The nanobody covers a strand edge and the adjoining sheet face of a UTRA domain-containing protein from Streptomycetaceae. CDR2 and nearby framework residues pair with the strand and reach a neighbouring helix, while CDR3 lies across the sheet. All structures and outcomes here are computed, with nothing measured.

Target: MHRGVGSRSERDDMHARAADQREAAGLAVAVGSPILALVHRWSDDDGLIEYTESCLPARFTIGYEYTP

Starting nanobody: DVQLVESGGGLVQAGGSLRLSCAASGFTFSSYYMYWGRQAPGKGREWVSGIKQPFLQLAYASSVKGRFTISRDNAKNTLYLQMNNLKPEDTALYYCVKAENWEFYRSRGNFEYDYWGQGTQVTVSS

The predicted pose of the binder on its target:
């Protein structure tokens, strides 16, 4: 588990959108197929450390589980 | 016997471009998270950029985001790093790295356990 790192913060932005030509080729789906685009940003007090973009085809689910 | 052979480094003026290649063999290339690391003189190793499949996941250190582009060609067992708008602080020995373990949300490898190539030198002059 690597989501929480001390004084650092993480942000996920999720977008449902159509796959472009490059994404469709990389995912082996038709151009225009629905995807879940996830942008993950990992930051500390000095700013952004790491930027990640993931394109998930429609059959995938991202789940979050919380406890009080 | 895993082999990772980097090439494409060299001397370039600031603002210039280079394209690094990494020829991989000895493992099922398409199944592995691959990344580039670098080490500047007198500094520790730094993760630069990684690429995972099947989710078409691309990751970049903030210092290179927007200037570097990682890609792979699974048919040729080759990892690439296109480096544009190079800066003197990009001067380093650049390594192709095969991750031994990875998670969806963790773009960095484990430098101790991952398999590193011998590196290709990039020198950016001002």
């Amino acid at each position: 588990m690597h989501r929480g790192v001390g004084s650092r913060s993480e942000r996920d932005d999720m977008h449902a959108r159509a796959a472009d030509q490059r994404e469709a080729a990389g995912l082996a789906v038709a151009v225009g197929s629905p995807i879940l685009a996830l942008v993950h940003r990992w930051s500390d007090d000095d700013g952004l450390i790491e930027y990640t973009e993931s394109c998930l085809p429609a059959r995938f689910t991202i789940g979050y589980e919380y406890t009080p | 016997d895993v082999q990772l052979v980097e090439s494409g480094g060299g001397l370039v003026q600031a603002g210039g471009s280079l394209r690094l290649s990494c020829a991989a063999s000895g493992f099922t290339f398409s199944s592995y998270y691959m990344y580039w690391g670098r080490q500047a003189p007198g500094k520790g190793r730094e993760w630069v950029s990684g690429i995972k499949q099947p989710f078409l996941q691309l990751a970049y250190a903030s210092s290179v985001k927007g200037r570097f582009t990682i890609s792979r060609d699974n048919a040729k067992n080759t990892l690439y790093l296109q480096m544009n708008n190079l800066k003197p602080e990009d001067t380093a020995l650049y390594y192709c790295v095969k991750a031994e373990n990875w998670e969806f949300y963790r773009s960095r490898g484990n430098f101790e356990y991952d398999y590193w190539g011998q590196g290709t030198q990039v020198t950016v002059s001002s």

Numbering runs sequentially along each chain, not by an antibody scheme. Each candidate is made from the parent, the best design so far, and every substitution is in the binder.

## Candidate 1

F55I/R108D ranks worse than the starting design. In CDR2, Phe55 makes a backbone hydrogen bond with target Cys55 and rests against target Leu56 and Phe60. In CDR3, Arg108 forms a salt bridge with target Glu50. The candidate cannot be placed reliably, plausibly because it loses an aromatic ring and puts an acid beside an acid.

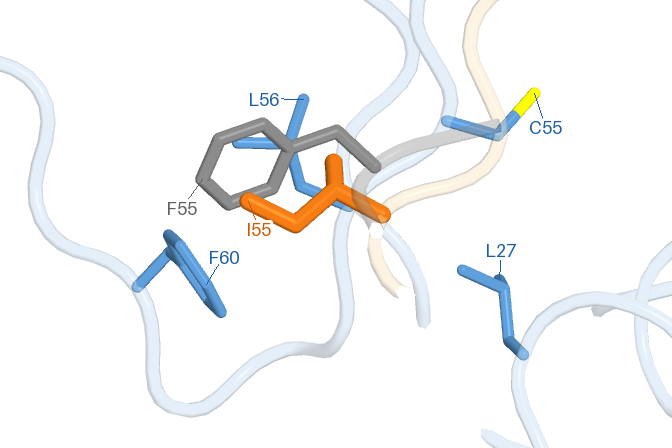
F55I near target Cys55, Leu56 and Phe60, with the old side chain gray, the new one orange and target residues blue. The close-ups each come from a single predicted structure, whose polar contacts are dashed; the text follows the consensus of the predictions, so the two can differ.

## Candidate 2

Y105H/Y113N, both in CDR3, is expected to hurt. Tyr105 lies against target Leu38 and His40, while Tyr113 has no lasting contact. The predicted pose is uncertain, so neither substitution can be singled out.

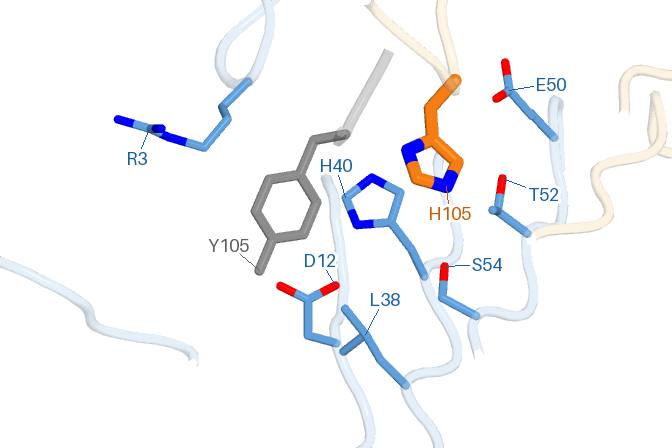
Y105H overlaid on the parent's pose, near target Leu38 and His40.

## Candidate 3

S31D/G109F ranks level with the parent, which stays. Neither position, in CDR1 and CDR3 respectively, touches the target consistently before or after. Binder Pro54 gains a contact with target Phe60, to no evident benefit.

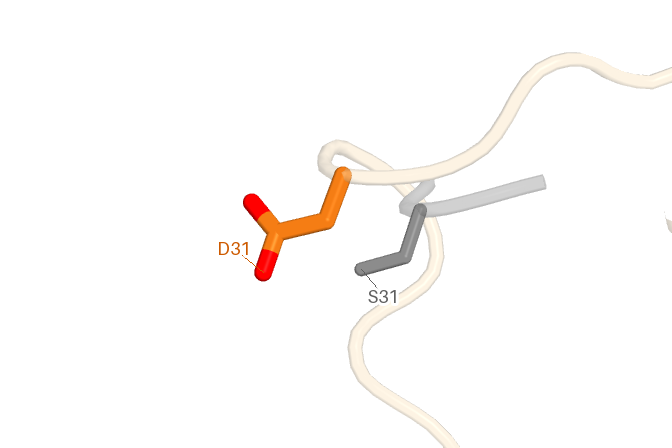
S31D, with no target residue close enough to draw.

## Candidate 4

F104H/R106L/R108G scores below the parent. Phe104 covers target Leu38, Ser54 and Leu56, a largely nonpolar patch that histidine may suit less well. Arg106 has no regular partner, but glycine at 108 cannot keep the salt bridge to target Glu50. No dependable pose emerges.

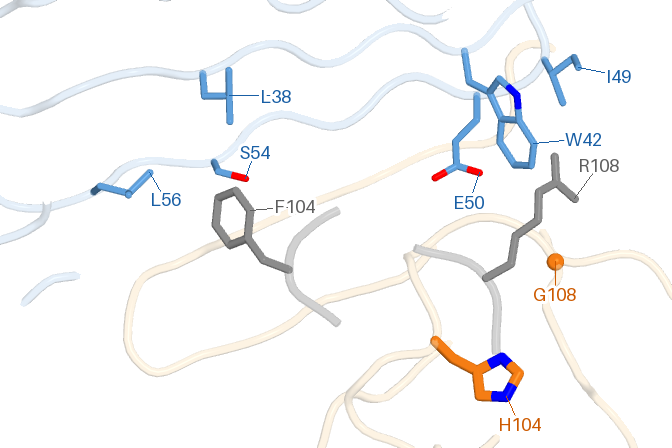
R108G and F104H overlaid on the parent's pose, near target Leu38, Glu50 and Leu56.

## Candidate 5

Y105F/R106N/R108N is predicted to destabilize the complex. Phenylalanine retains the ring that meets target Leu38 and His40, but the asparagines remove two positive charges, including the partner of target Glu50. That may explain why the pose is unresolved.

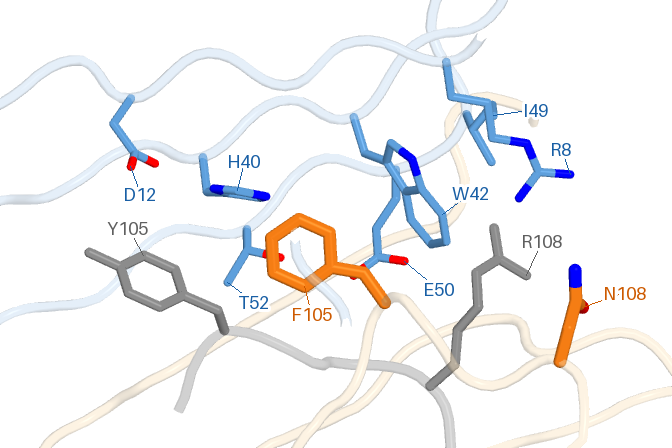
Y105F and R108N overlaid on the parent's pose, near target His40 and Glu50.

## Candidate 6

P54M/F111S/Y113N ranks far better and becomes the parent. Pro54 only grazes target Leu27, and none of the new side chains holds a contact.

The changes appear elsewhere. Binder Gln53 hydrogen-bonds to the backbone of target Gly26, Phe55 reaches target Pro57, and Leu58 settles against target Glu53, while Gln57 loses its packing against target Ser54. Removing proline may let CDR2 seat better, though the substitutions are not separated.

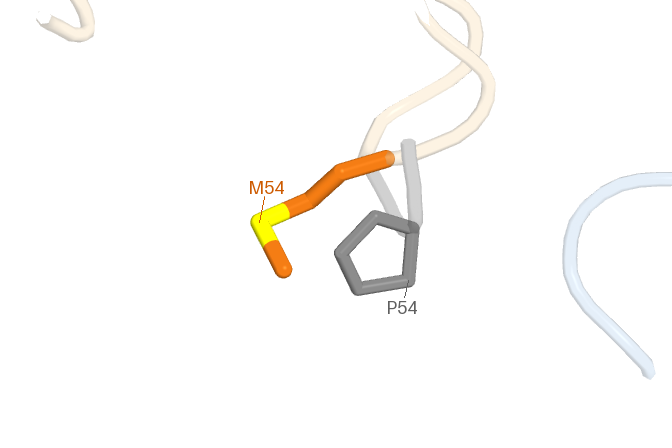
P54M, with no target residue near enough to show.

## Candidate 7

F55Y/S107E/R108A scores far below the new parent. Ser107 and Arg108 both engage target Glu50, and Arg108 also hydrogen-bonds to the backbone of target Ile49. The candidate swaps those donors for an acid and a methyl group, and adds a hydroxyl to the ring at 55, in nonpolar surroundings. Any of these could underlie its uncertain placement.

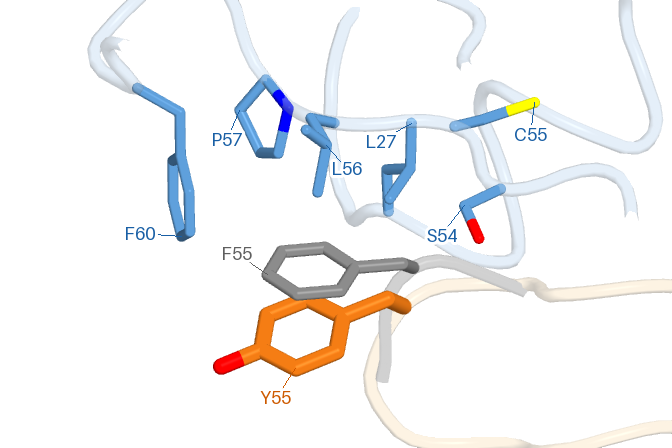
F55Y among target Leu56, Pro57 and Phe60.

## Candidate 8

With L58M/R108D, the design ranks far worse and has no trustworthy pose. Leu58 pairs with target Glu53 through the backbone, which methionine could also do, and leans against it. Reversing the charge opposite target Glu50 seems the likelier problem.

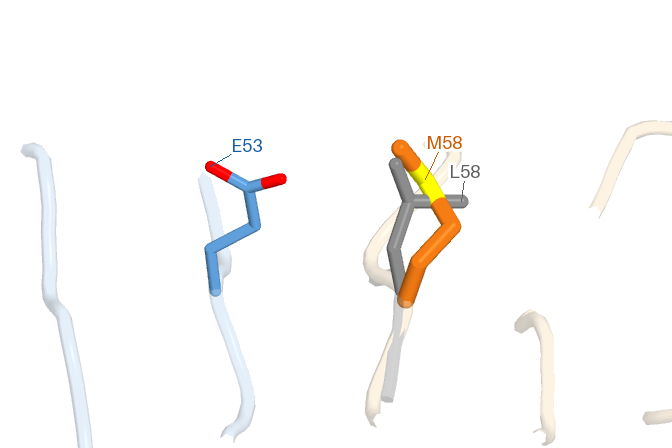
L58M overlaid on the parent's pose, beside target Glu53.

## Candidate 9

S31D/S107P is expected to help and is carried forward. Asp31 stays clear of the target, and proline gives up Ser107's hydrogen bond to target Glu50. However, binder Arg106 now forms a salt bridge with that glutamate, Tyr105 reaches target Thr52, and Met54 meets target Phe60. Proline may hold CDR3 in a shape that presents Arg106 to the acid.

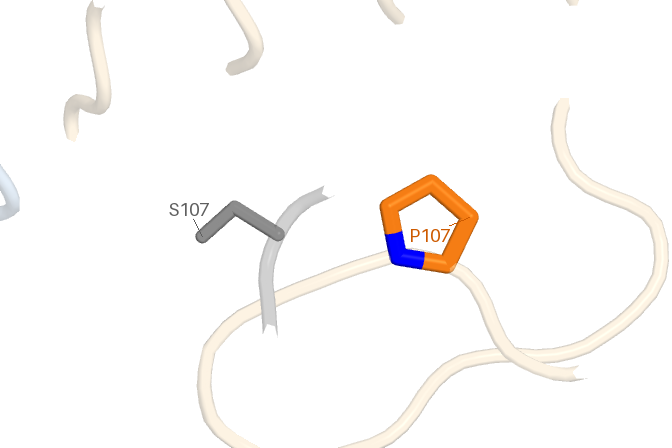
S107P with the old binder overlaid on the new pose, and no target residue in drawing range.

## Candidate 10

F55V/F104L is predicted to destabilize the complex greatly. In this parent, Phe55 contacts target Leu56, Pro57 and Phe60, and Phe104 contacts target Leu38. The replacements are hydrophobic but smaller, and the doubtful pose suggests that at least one site needs a ring's breadth.

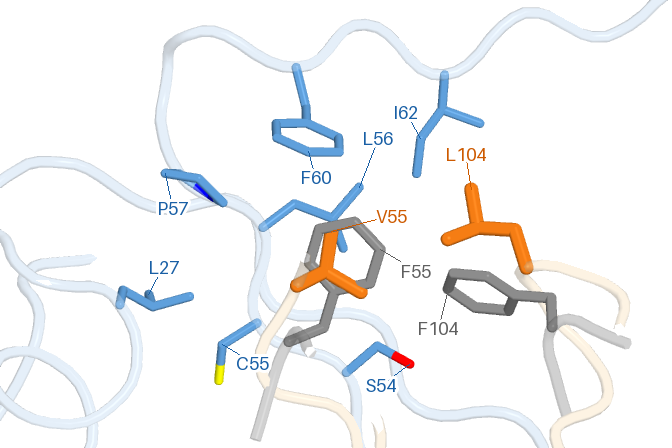
F55V and F104L near target Leu56, Pro57 and Phe60.

## Candidate 11

E103D/Y105H scores above the parent and replaces it. Position 103 has no persistent contact either way. Tyr105 hydrogen-bonds to target Asp12 and touches Leu38, His40 and Thr52, whereas His105 hydrogen-bonds to target Glu10 and lies against it and Trp42. Binder Phe104 gains target Ser54 and Leu56, and Pro107 gains target Thr52.

Y105H also appears in candidate 2, which ranks worse, so its value probably depends on the surrounding loop.

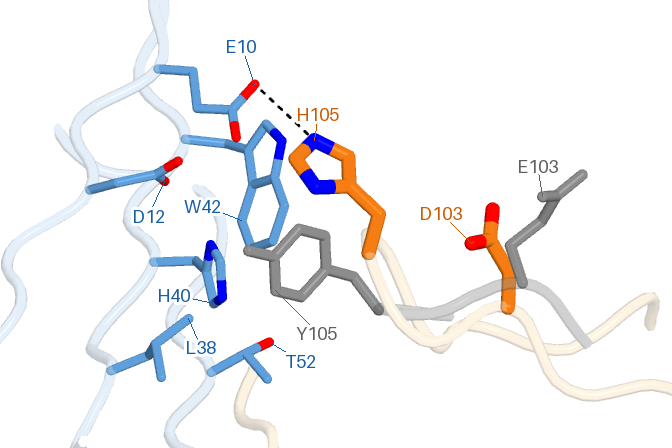
Y105H and E103D, with target Glu10, Asp12, His40 and Trp42.

## Candidate 12

F104L/P107G ranks far worse. Leu104 keeps target Leu56 but loses Ser54, Gly107 loses target Thr52, and His105's hydrogen bond to target Glu10 disappears. A smaller side chain and a more flexible backbone probably loosen CDR3's fit.

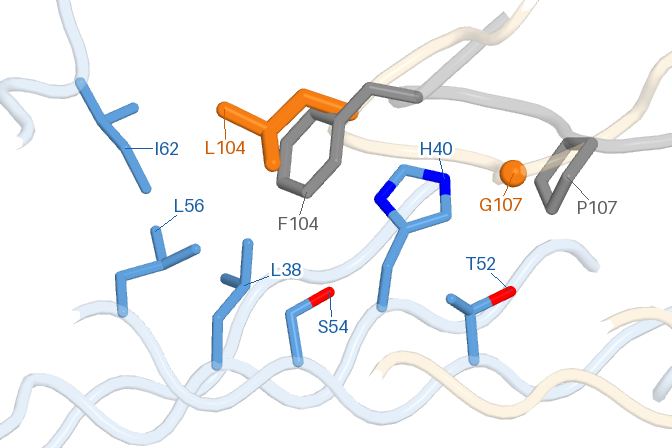
F104L and P107G near target Thr52, Ser54 and Leu56.

## Candidate 13

L56I/R108Y is expected to hurt badly. Binder Leu56 sits against the target helix at Glu23, Gly26 and Leu27, where isoleucine's earlier branching may fit poorly. Tyrosine cannot replace Arg108's salt bridge to target Glu50. The prediction settles on no clear pose.

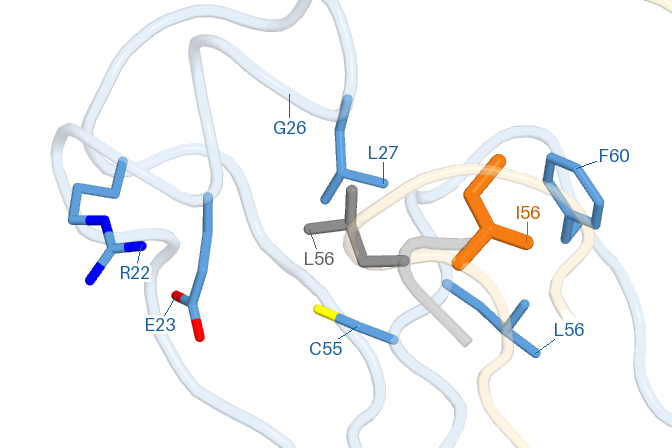
L56I beside target Glu23, Gly26 and Leu27.

## Candidate 14

M54P/G109Y/N113Y, which undoes two substitutions from candidate 6, scores far below the parent. The tyrosines find no stable partner, while Pro54 touches target Gly26. Binder Phe55 leaves target Leu56 and Phe60 for Arg22, Glu23 and Gly26, and binder Leu56 loses target Glu23. This supports the idea that proline at 54 makes CDR2 seat less well, without isolating it.

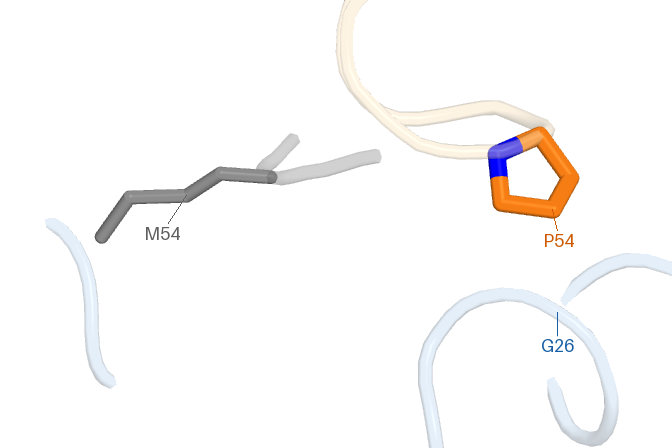
M54P beside target Gly26, with the old binder overlaid on the new pose.

## Candidate 15

For F55Y/A59I/F104P, the prediction is a far less stable complex, with no reliable pose. Tyrosine again adds polarity near target Leu56, Pro57 and Phe60. Isoleucine may crowd target Thr52, which Ala59 touches, and proline removes the ring covering target Ser54 and Leu56.

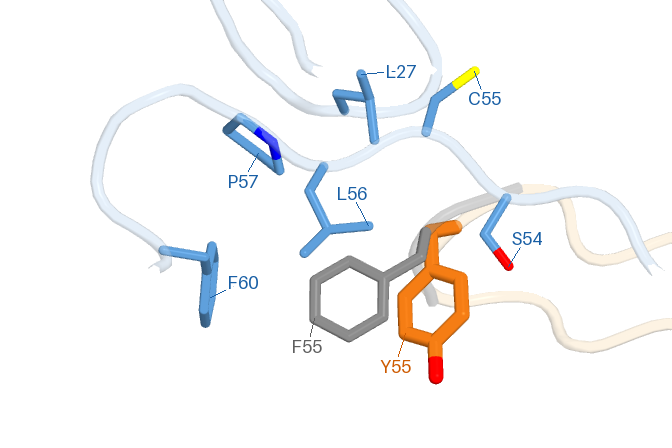
F55Y overlaid on the parent's pose, near target Leu56, Pro57 and Phe60.

## Candidate 16

L56R/P107T ranks far worse. Arginine brings a long, charged side chain to the snug helix contact at target Glu23, Gly26 and Leu27. Threonine replaces the proline that meets target Thr52 and may stiffen CDR3. The pose is too uncertain to apportion the loss.

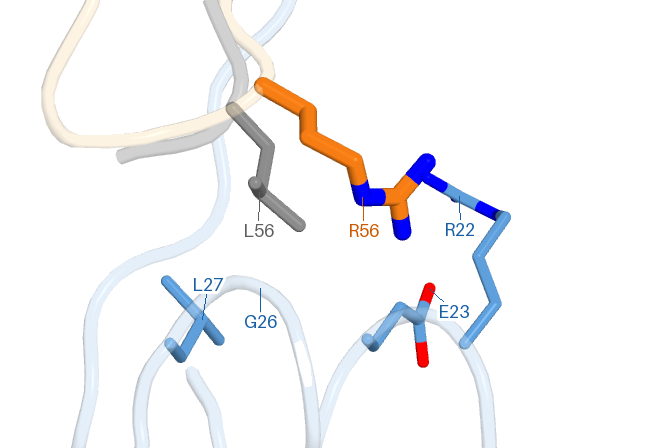
L56R overlaid on the parent's pose, beside target Glu23, Gly26 and Leu27.

## The resulting design

Candidate 11 is the best overall, carrying S31D/P54M/E103D/Y105H/S107P/F111S/Y113N. It ranks far better than the start, and its interface is confidently predicted.

Final nanobody: DVQLVESGGGLVQAGGSLRLSCAASGFTFSDYYMYWGRQAPGKGREWVSGIKQMFLQLAYASSVKGRFTISRDNAKNTLYLQMNNLKPEDTALYYCVKAENWDFHRPRGNSENDYWGQGTQVTVSS

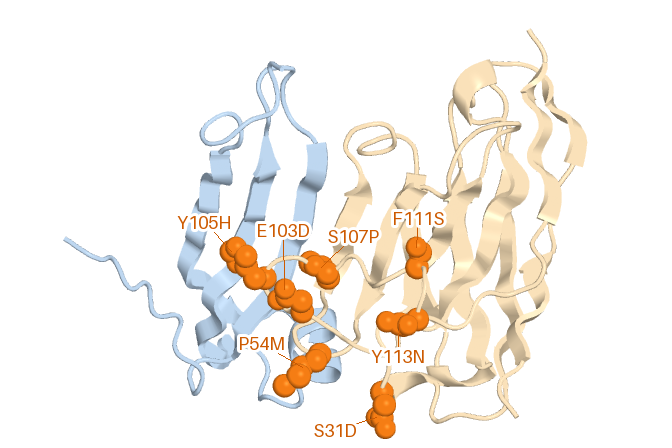
The final complex, with the target pale blue, the binder pale orange and side chains that differ from the start as orange spheres.

## What this target wants

The predictions favor backbone pairing along the target strand: binder Phe55, Leu58, Tyr60 and Ser62 with target Cys55, Glu53, Tyr51 and Ile49, respectively. Around it, they favor phenylalanine at 55 against target Leu56, Pro57 and Phe60, leucine at 56 against the helix, and phenylalanine at 104 over target Ser54 and Leu56.

In CDR3, the favored arrangement has Arg106 and Arg108 both pairing with target Glu50, although Arg106 also sits near the like charge of target Arg8. Pro107 rests on target Thr52, and His105, in this loop context, reaches target Glu10 and Trp42.

The predictions argue against losing Arg108, shrinking or adding polarity to either phenylalanine, replacing Leu56, or restoring proline at 54. Every candidate combines substitutions, so these preferences are inferred from patterns and are not individually proven.